# Antibody Fv variants against a Sphingomonadales ribbon-helix-helix protein

The Fv covered a strand, two helical stretches and the adjoining loops of a ribbon-helix-helix domain-containing protein from Sphingomonadales. This surface combined exposed backbone, small hydrophobic side chains and several arginines. All structures and binding effects described here were computed, and confirming them would take experiments.

Target sequence: MSEVPVSGASGPDAASPFGPPVKRSVTIAGHQTAISLEPIFWAALRVEAVRQELPINALIARIDLDRMSADPAPNLASAIRCWLFDRQAAASDKNYSQ

Starting design: VH: EVTLKESGPALVKPTQTLTLTCTFSGFSLSTWDMGVGWIRQPPGKALEWLANIDDDDIKVYNPSLKNRLTISKDTSKNQVVLTMTNMDPVDTATYYCARIDQVNFDVWGQGTMVTVSS VL: DIQMTQSPSSLSASVGDRVTITCLASEDILGFLAWYQQKPGKAPKLLIYAASNLQSGVPSRFSGSGSGTDYTLTISSLQPEDFATYYCQQQFKLPWTFGGGTKVEIK

Predicted complex (target, then binder):
């Protein structure tokens, strides 16, 4: 808190891709669910939640509902990682597409 | 025991800026998915959400008031500050701060009445 | 914005009555609904979160139900301390919005 890094805000220091999964309890649709995700995925969920004007719980609830239509349905942590990757891939195509 | 308390002026003149401070204890804004929100209630009327700030410094505002509101926190002091510019008599209300546990306003301050009049 | 329509706006009931209050959302809120109780001159108190979960310390005579757009708060046997105004709130999409309130009065 008391110190500000001199290096720029962008780049690898913004979010570490290598960290152990962090387990968090999330209340969705009347249930508390424990979810373990690496910090980069938690950060990506927060960014996407802001973009969609949803609380992170509501975004996770929507992903949880969507995964249940798959056969077989992946577990929630897996669904979140896949969903985020797919969103990032779509965003990258948009930026490089003419 | 979780408590929150609002402080600020009871009377403001039209066009002035309102600054409210929420001082809380029994929890920290360094805890994941904890937050503080502000809600107001005009006399005899329904509740209106104003703004939230969370542990990750994500700030969200009611879009009907977005250009008038600024929310900030000082985690070391257990304080959240709301600033609302260009006050008008229609903004006369009781202003509450409340803890957000994930999405729920689960503990509220007692509220502070703010009257806007010339 | 998601509009929350709460009904009735007021009701009169006797101690021991079963009271039902409804809340309609203008779009699906996936059970992200809370109920609050507010007594005159006091701050709101959370009763029910996530549509049907009872907040710690809230008497079991309070219950919440519903899904999609339709939600209900029920007080199974009204007590003297339950005379208050009740609000629903959706927590699914920003801006978070409240119902207009239901005032429960003694008959």
């Amino acid at each position: 808190m008391s110190e500000v890094p001199v290096s720029g805000a962008s780049g690898p220091d913004a979010a570490s891709p290598f960290g152990p999964p962090v387990k968090r309890s999330v209340t969705i649709a009347g249930h508390q669910t424990a979810i373990s995700l690496e910090p980069i995925f938690w950060a990506a969920l927060r960014v996407e939640a802001v973009r969609q004007e949803l609380p992170i719980n509501a975004l996770i609830a929507r992903i949880d509902l969507d995964r249940m239509s798959a056969d077989p349905a992946p577990n929630l942590a897996s669904a979140i990682r896949c969903w985020l990757f797919d969103r990032q891939a779509a965003a990258s195509d948009k930026n490089y597409s003419q | 025991e979780v408590t929150l308390k609002e402080s600020g002026p009871a009377l403001v003149k039209p066009t002035q800026t309102l600054t409210l401070t929420c001082t809380f204890s029994g929890f920290s804004l360094s805890t994941w998915d904890m937050g503080v929100g502000w809600i107001r209630q005009p006399p005899g009327k329904a509740l209106e959400w104003l703004a939230n700030i969370d542990d990750d410094d994500i700030k969200v505002y009611n879009p009907s008031l977005k250009n008038r509101l600024t929310i900030s926190k000082d985690t070391s002091k257990n304080q959240v500050v709301l600033t609302m510019t260009n006050m008008d008599p229609v903004d006369t209300a009781t202003y509450y701060c409340a803890r957000i546990d994930q999405v729920n306003f689960d503990v509220w301050g007692q509220g502070t009445m703010v009257t806007v009049s010339s | 914005d998601i509009q929350m329509t709460q009904s009735p706006s007021s009701l009169s009931a006797s101690v021991g009555d079963r009271v039902t209050i409804t809340c309609l959302a203008s779009e699906d809120i996936l059970g992200f609904l809370a109920w609050y109780q507010q007594k005159p001159g006091k701050a709101p108190k959370l009763l029910i979160y996530a549509a049907s979960n009872l907040q710690s310390g809230v008497p079991s005579r309070f219950s919440g139900s519903g899904s999609g757009t339709d939600y209900t708060l029920t007080i199974s046997s009204l007590q003297p301390e339950d005379f208050a105004t009740y609000y629903c709130q959706q927590q699914f999409k920003l801006p978070w919005t409240f119902g207009g309130g239901t005032k429960v009065e003694i008959k």

Numbering is sequential along each chain. Binder residues are labelled VH or VL, and target residues carry no chain label.

## VH Trp32 to Asp and VH Val103 to Phe

This mutant was flagged as probably far looser than the starting design. VH Trp32 had rested against target Arg24, Val26 and Trp42, and VH Val103 against Pro55 and Asn57. No reliable pose emerged, so a cavity at the first site and crowding at the second were only plausible explanations.

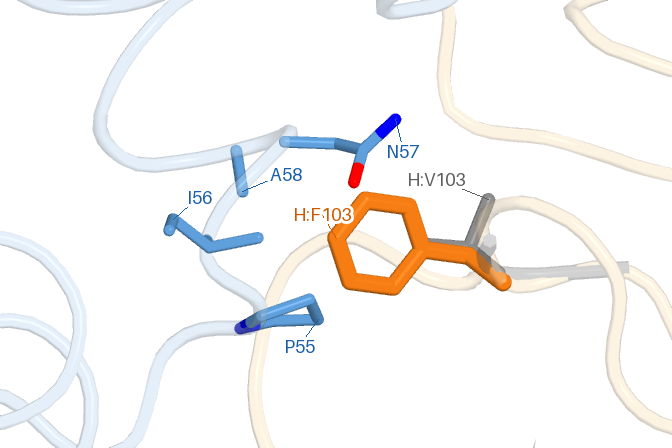
VH Val103 to Phe is overlaid on the earlier pose near target Pro55, Asn57 and Ala58, with the old side chain gray, the new one orange and the target blue. Throughout, dashed lines are the polar contacts of just the one model drawn; the discussion ignores those that don't recur across predictions.

## VL Phe32 to His and VL Trp96 to Arg

Binding was expected to be much weaker than the running best's. VL Phe32 had covered target Ile28, Asn57, Ala58 and Ala61, while VL Trp96 lay against Pro55. The mutant could not be placed confidently, perhaps because polar replacements suited these largely nonpolar patches poorly.

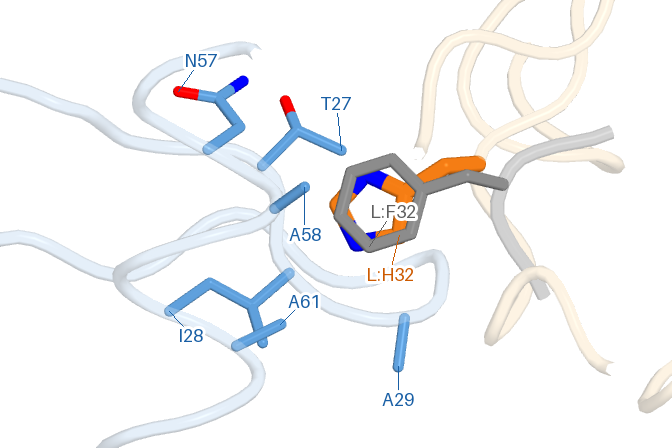
VL Phe32 to His is shown with target Ile28, Asn57, Ala58 and Ala61.

## VH Asp54 to Gln and VL Ala50 to Lys

In the modelled complex, this pair sharply reduced affinity. VH Asp54 had only grazed target Arg46, as VL Ala50 had Thr27 and Gly30. Lysine may have lacked room, but such slight contacts, with no dependable new pose, left the loss unexplained.

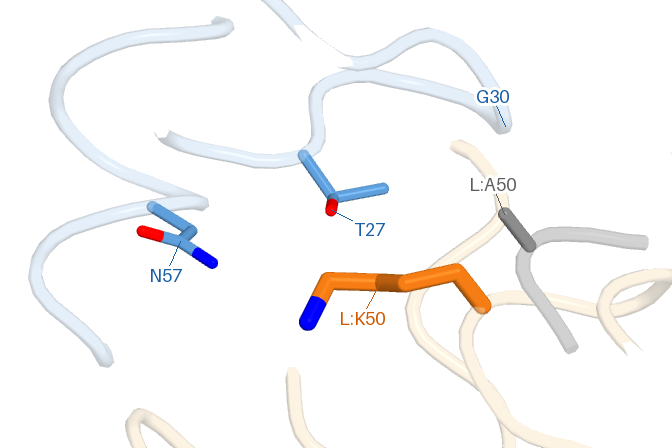
VL Ala50 to Lys is shown with target Thr27, Gly30 and Asn57.

## VH Trp32 to Thr and VH Val103 to Ser

For predicted binding, these changes were very harmful, and the new contacts were uncertain. Smaller, polar side chains probably could not replace the hydrophobic surface that had met target Val26, Trp42 and Pro55.

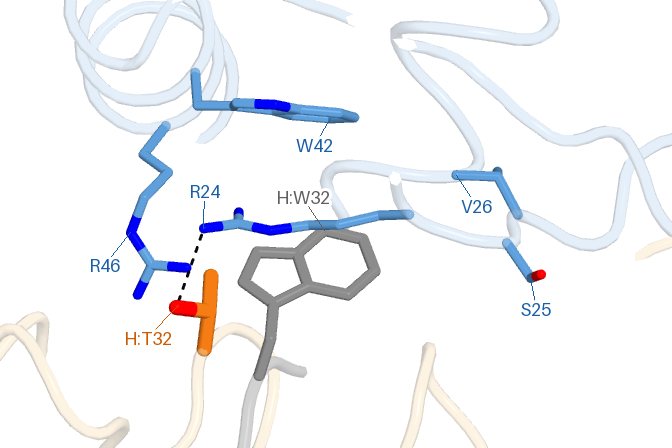
VH Trp32 to Thr is shown with target Arg24, Val26 and Trp42.

## VH Trp32 to Phe and VL Phe32 to Glu

This pair was flagged as likely to bind far more loosely than the running best. VH position 32 stayed aromatic, though smaller, while VL position 32 gained a charge that could be costly to bury beside target Ile28 and Ala61. No trustworthy pose resulted, and the two effects could not be separated.

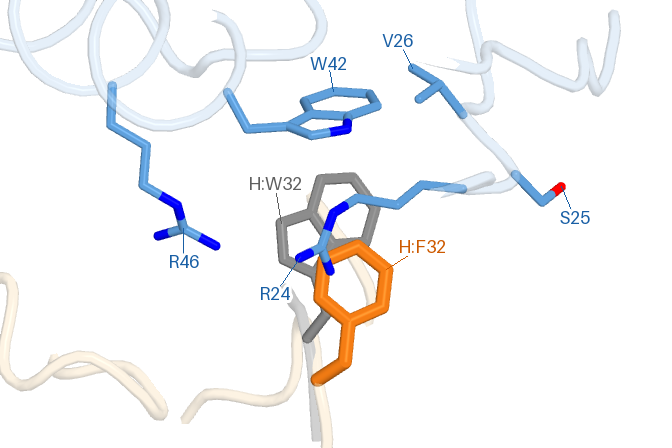
VH Trp32 to Phe is overlaid on the earlier pose near target Arg24, Val26 and Trp42.

## VH Asp55 to Glu and VL Phe32 to Glu

Much weaker binding than the running best's was expected. VH Asp55 had formed a salt bridge with target Arg46, and glutamate kept that charge on a longer side chain. The pose was unresolved, and although losing the VL ring was again a suspect, the longer VH acid could also have contributed.

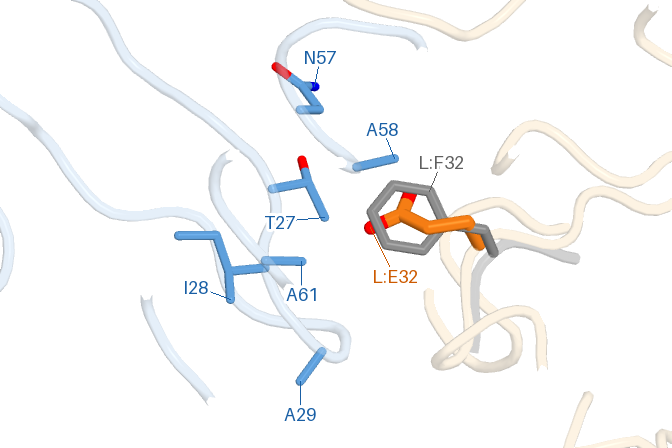
VL Phe32 to Glu is shown with target Ile28, Asn57, Ala58 and Ala61.

## VH Gln102 to Trp and VL Leu94 to Asn

Computed affinity fell steeply. VH Gln102 had hydrogen-bonded to target Asn57 and the backbone of Ser25 and Thr27, while touching Val26. VL Leu94 had met Glu53 through packing and a backbone hydrogen bond. The new arrangement was uncertain, but tryptophan, lacking glutamine's acceptor oxygen, seemed unlikely to preserve the network along the strand.

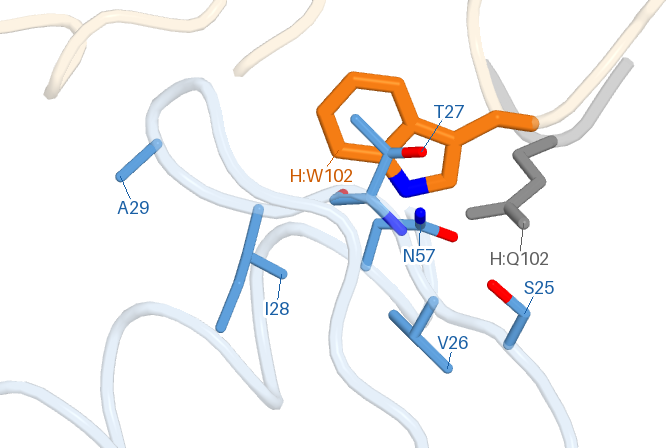
VH Gln102 to Trp is overlaid on the earlier pose near target Ser25, Val26, Thr27 and Asn57.

## VH Trp32 to Tyr and VH Asp56 to Lys

The predicted effect on binding was severely damaging. VH Asp56 had lain against target Arg46 in a salt bridge. Lysine may have turned attraction into repulsion, and tyrosine offered less ring surface than tryptophan, though no firm pose supported either inference.

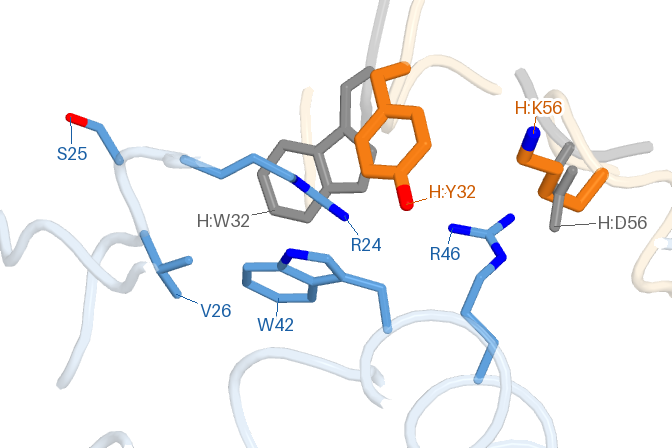
VH Trp32 to Tyr and VH Asp56 to Lys are shown with target Arg24, Trp42 and Arg46.

## VH Trp32 to Glu and VH Ile58 to Val

Modelling flagged this mutant as probably much looser than the running best. It put an acid where the indole had met target Trp42 and shortened the side chain that had reached Val50. Both plausibly cost packing, although the complex could not be modelled confidently. The starting design remained the running best.

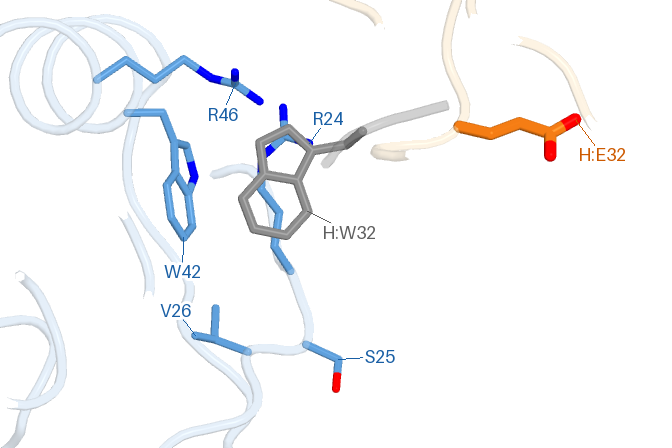
VH Trp32 to Glu is overlaid on the earlier pose near target Arg24, Val26 and Trp42.

## VL Gly31 to Lys and VL Gln91 to Asn

This mutant was expected to bind more strongly than the running best. VL Gly31 had made no steady contact, whereas lysine reached target Ala29, and neighbouring VL Leu30 now met Ala61. VL position 91 only brushed Pro55 before and after. The added CDR-L1 packing may have helped, but neither change was tested alone. Both were carried forward.

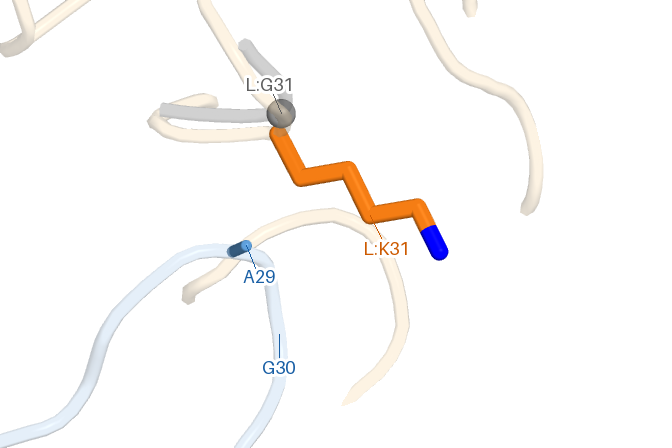
VL Gly31 to Lys is shown with target Ala29 and Gly30.

## VH Asp54 to Asn and VH Asp56 to Glu

In the modelled complex, this pair enhanced affinity. In the running best, VH Asp54 had formed a salt bridge with target Arg46, which asparagine merely grazed. VH Glu56 kept its predecessor's packing and salt bridge, and VH Asp33 gained a bridge to the same arginine. The acids may thus have been better arranged around one positive charge. Both changes entered the running best.

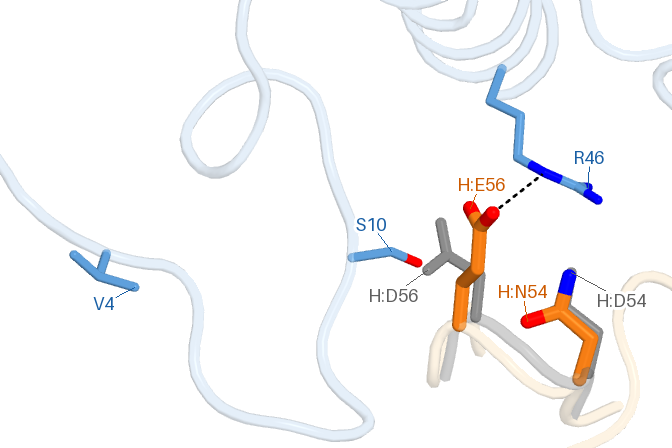
VH Asp54 to Asn and VH Asp56 to Glu are shown with target Val4, Ser10 and Arg46.

## VH Glu56 to Asp and VL Leu94 to Tyr

For predicted binding, these changes were beneficial. The restored VH Asp56 engaged target Arg46 as glutamate had. VL Tyr94 retained the backbone hydrogen bond and packing with Glu53, and also covered Leu54 and Pro55. Elsewhere, VH Trp32 gained contact with Arg46 and VL Lys31 with Gly30. The ring's wider coverage was a plausible cause, though not isolated, and this mutant became the running best.

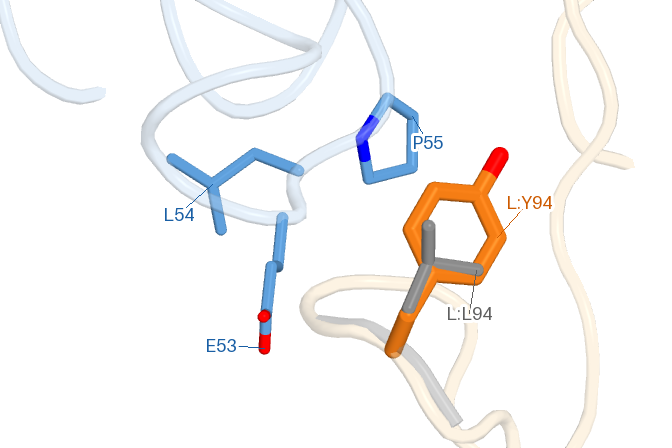
VL Leu94 to Tyr is shown with target Glu53, Leu54 and Pro55.

## VH Asp56 to Leu and VL Tyr94 to Arg

This mutant was flagged as probably looser than the running best. VH Leu56 still touched target Arg46 but could form no salt bridge, and VH Ile58 lost contact with that arginine. VL Arg94 kept the backbone bond and the Pro55 contact but no longer packed against Glu53 or Leu54. Either set of losses could have mattered, and neither change was kept.

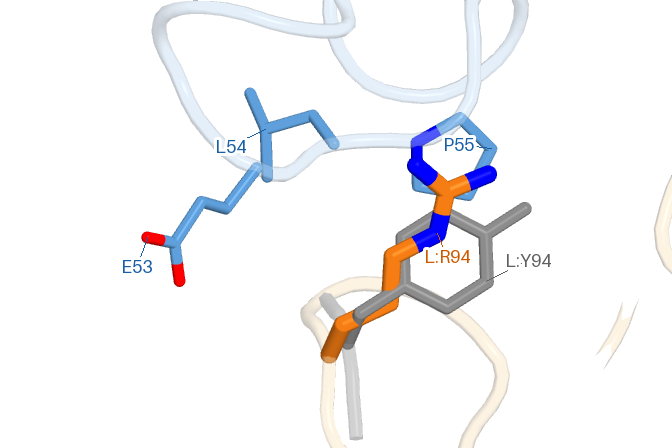
VL Tyr94 to Arg is shown with target Glu53, Leu54 and Pro55.

## VL Leu30 to Ile and VL Phe92 to Arg

Expected binding was far weaker than the running best's. VL Leu30 had sat against target Ala61, whereas isoleucine only skimmed Ala29 and Leu65. VL Phe92 had covered Ala58 and Arg62, whereas arginine scarcely reached Leu54, Pro55 and Ala58. Lost packing apparently outweighed the removal of a like-charge approach between VL Lys93 and target Arg62.

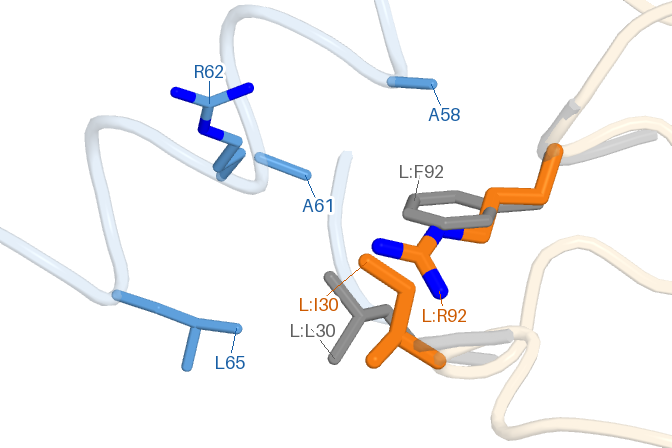
VL Leu30 to Ile and VL Phe92 to Arg are shown with target Ala58, Ala61, Arg62 and Leu65.

## VH Asp55 to Thr and VL Tyr94 to Asp

This pair greatly lowered modelled affinity. VH Thr55 made no lasting contact where aspartate had bridged to target Arg46, and VH Asp33 lost its bridge too. VL Asp94 held on to Glu53 but gave up Leu54 and Pro55, while VL Lys31 left Gly30. Both charge pairing and packing seemed to suffer, and the running best stood.

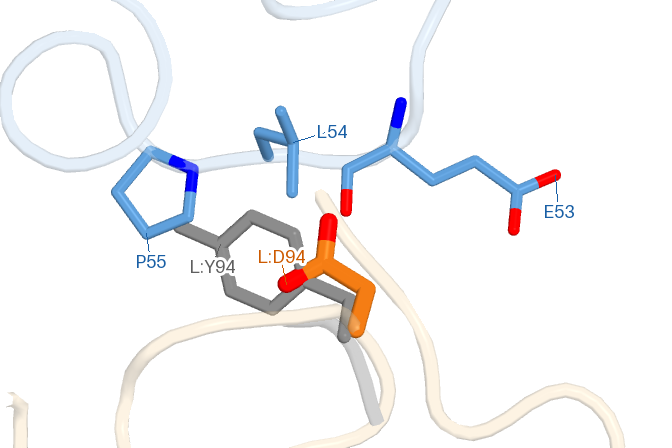
VL Tyr94 to Asp is shown with target Glu53, Leu54 and Pro55.

## The changes carried forward

The overall best design combined VH Asp54 to Asn, VL Gly31 to Lys, VL Gln91 to Asn and VL Leu94 to Tyr. It was predicted to bind far better than the start, with a confidently modelled interface.

Final design: VH: EVTLKESGPALVKPTQTLTLTCTFSGFSLSTWDMGVGWIRQPPGKALEWLANINDDDIKVYNPSLKNRLTISKDTSKNQVVLTMTNMDPVDTATYYCARIDQVNFDVWGQGTMVTVSS VL: DIQMTQSPSSLSASVGDRVTITCLASEDILKFLAWYQQKPGKAPKLLIYAASNLQSGVPSRFSGSGSGTDYTLTISSLQPEDFATYYCQQNFKYPWTFGGGTKVEIK

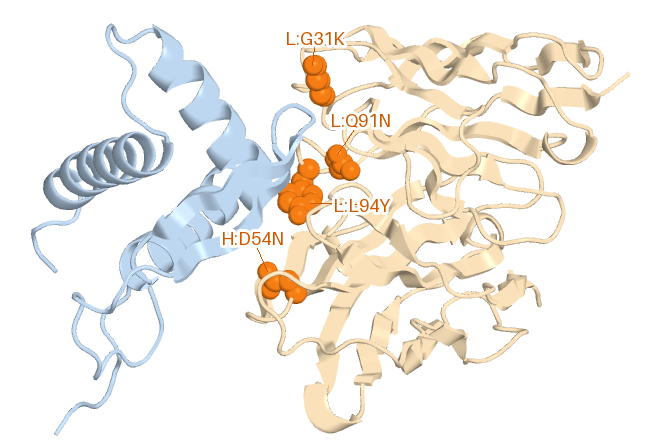
The whole final complex is shown with the target pale blue, the binder pale orange and the side chains that differ from the start as orange spheres.

## What the predictions favored

Around target Arg46, the predictions favored acids at VH positions 33, 55 and 56, with neutral asparagine accepted at 54. Along the target strand, the best design kept VH Gln102, an amide able to hydrogen-bond with exposed backbone.

Elsewhere they favored broad aromatic packing: VH Trp32 against target Arg24 and Trp42, VL Phe32 and VL Phe92 on the helix around Ala58, VL Tyr94 across Glu53 to Pro55, and VL Trp96 on Pro55. VH Ile58, VH Val103, VL Leu30 and the long side chain of VL Lys31 added packing around these rings.

Because changes came in pairs, individual preferences remained inferences. The predictions argued against shrinking VH Trp32, replacing the interface rings with polar or charged side chains, putting bulky rings at VH positions 102 or 103, and removing the negative charge at VH positions 55 or 56.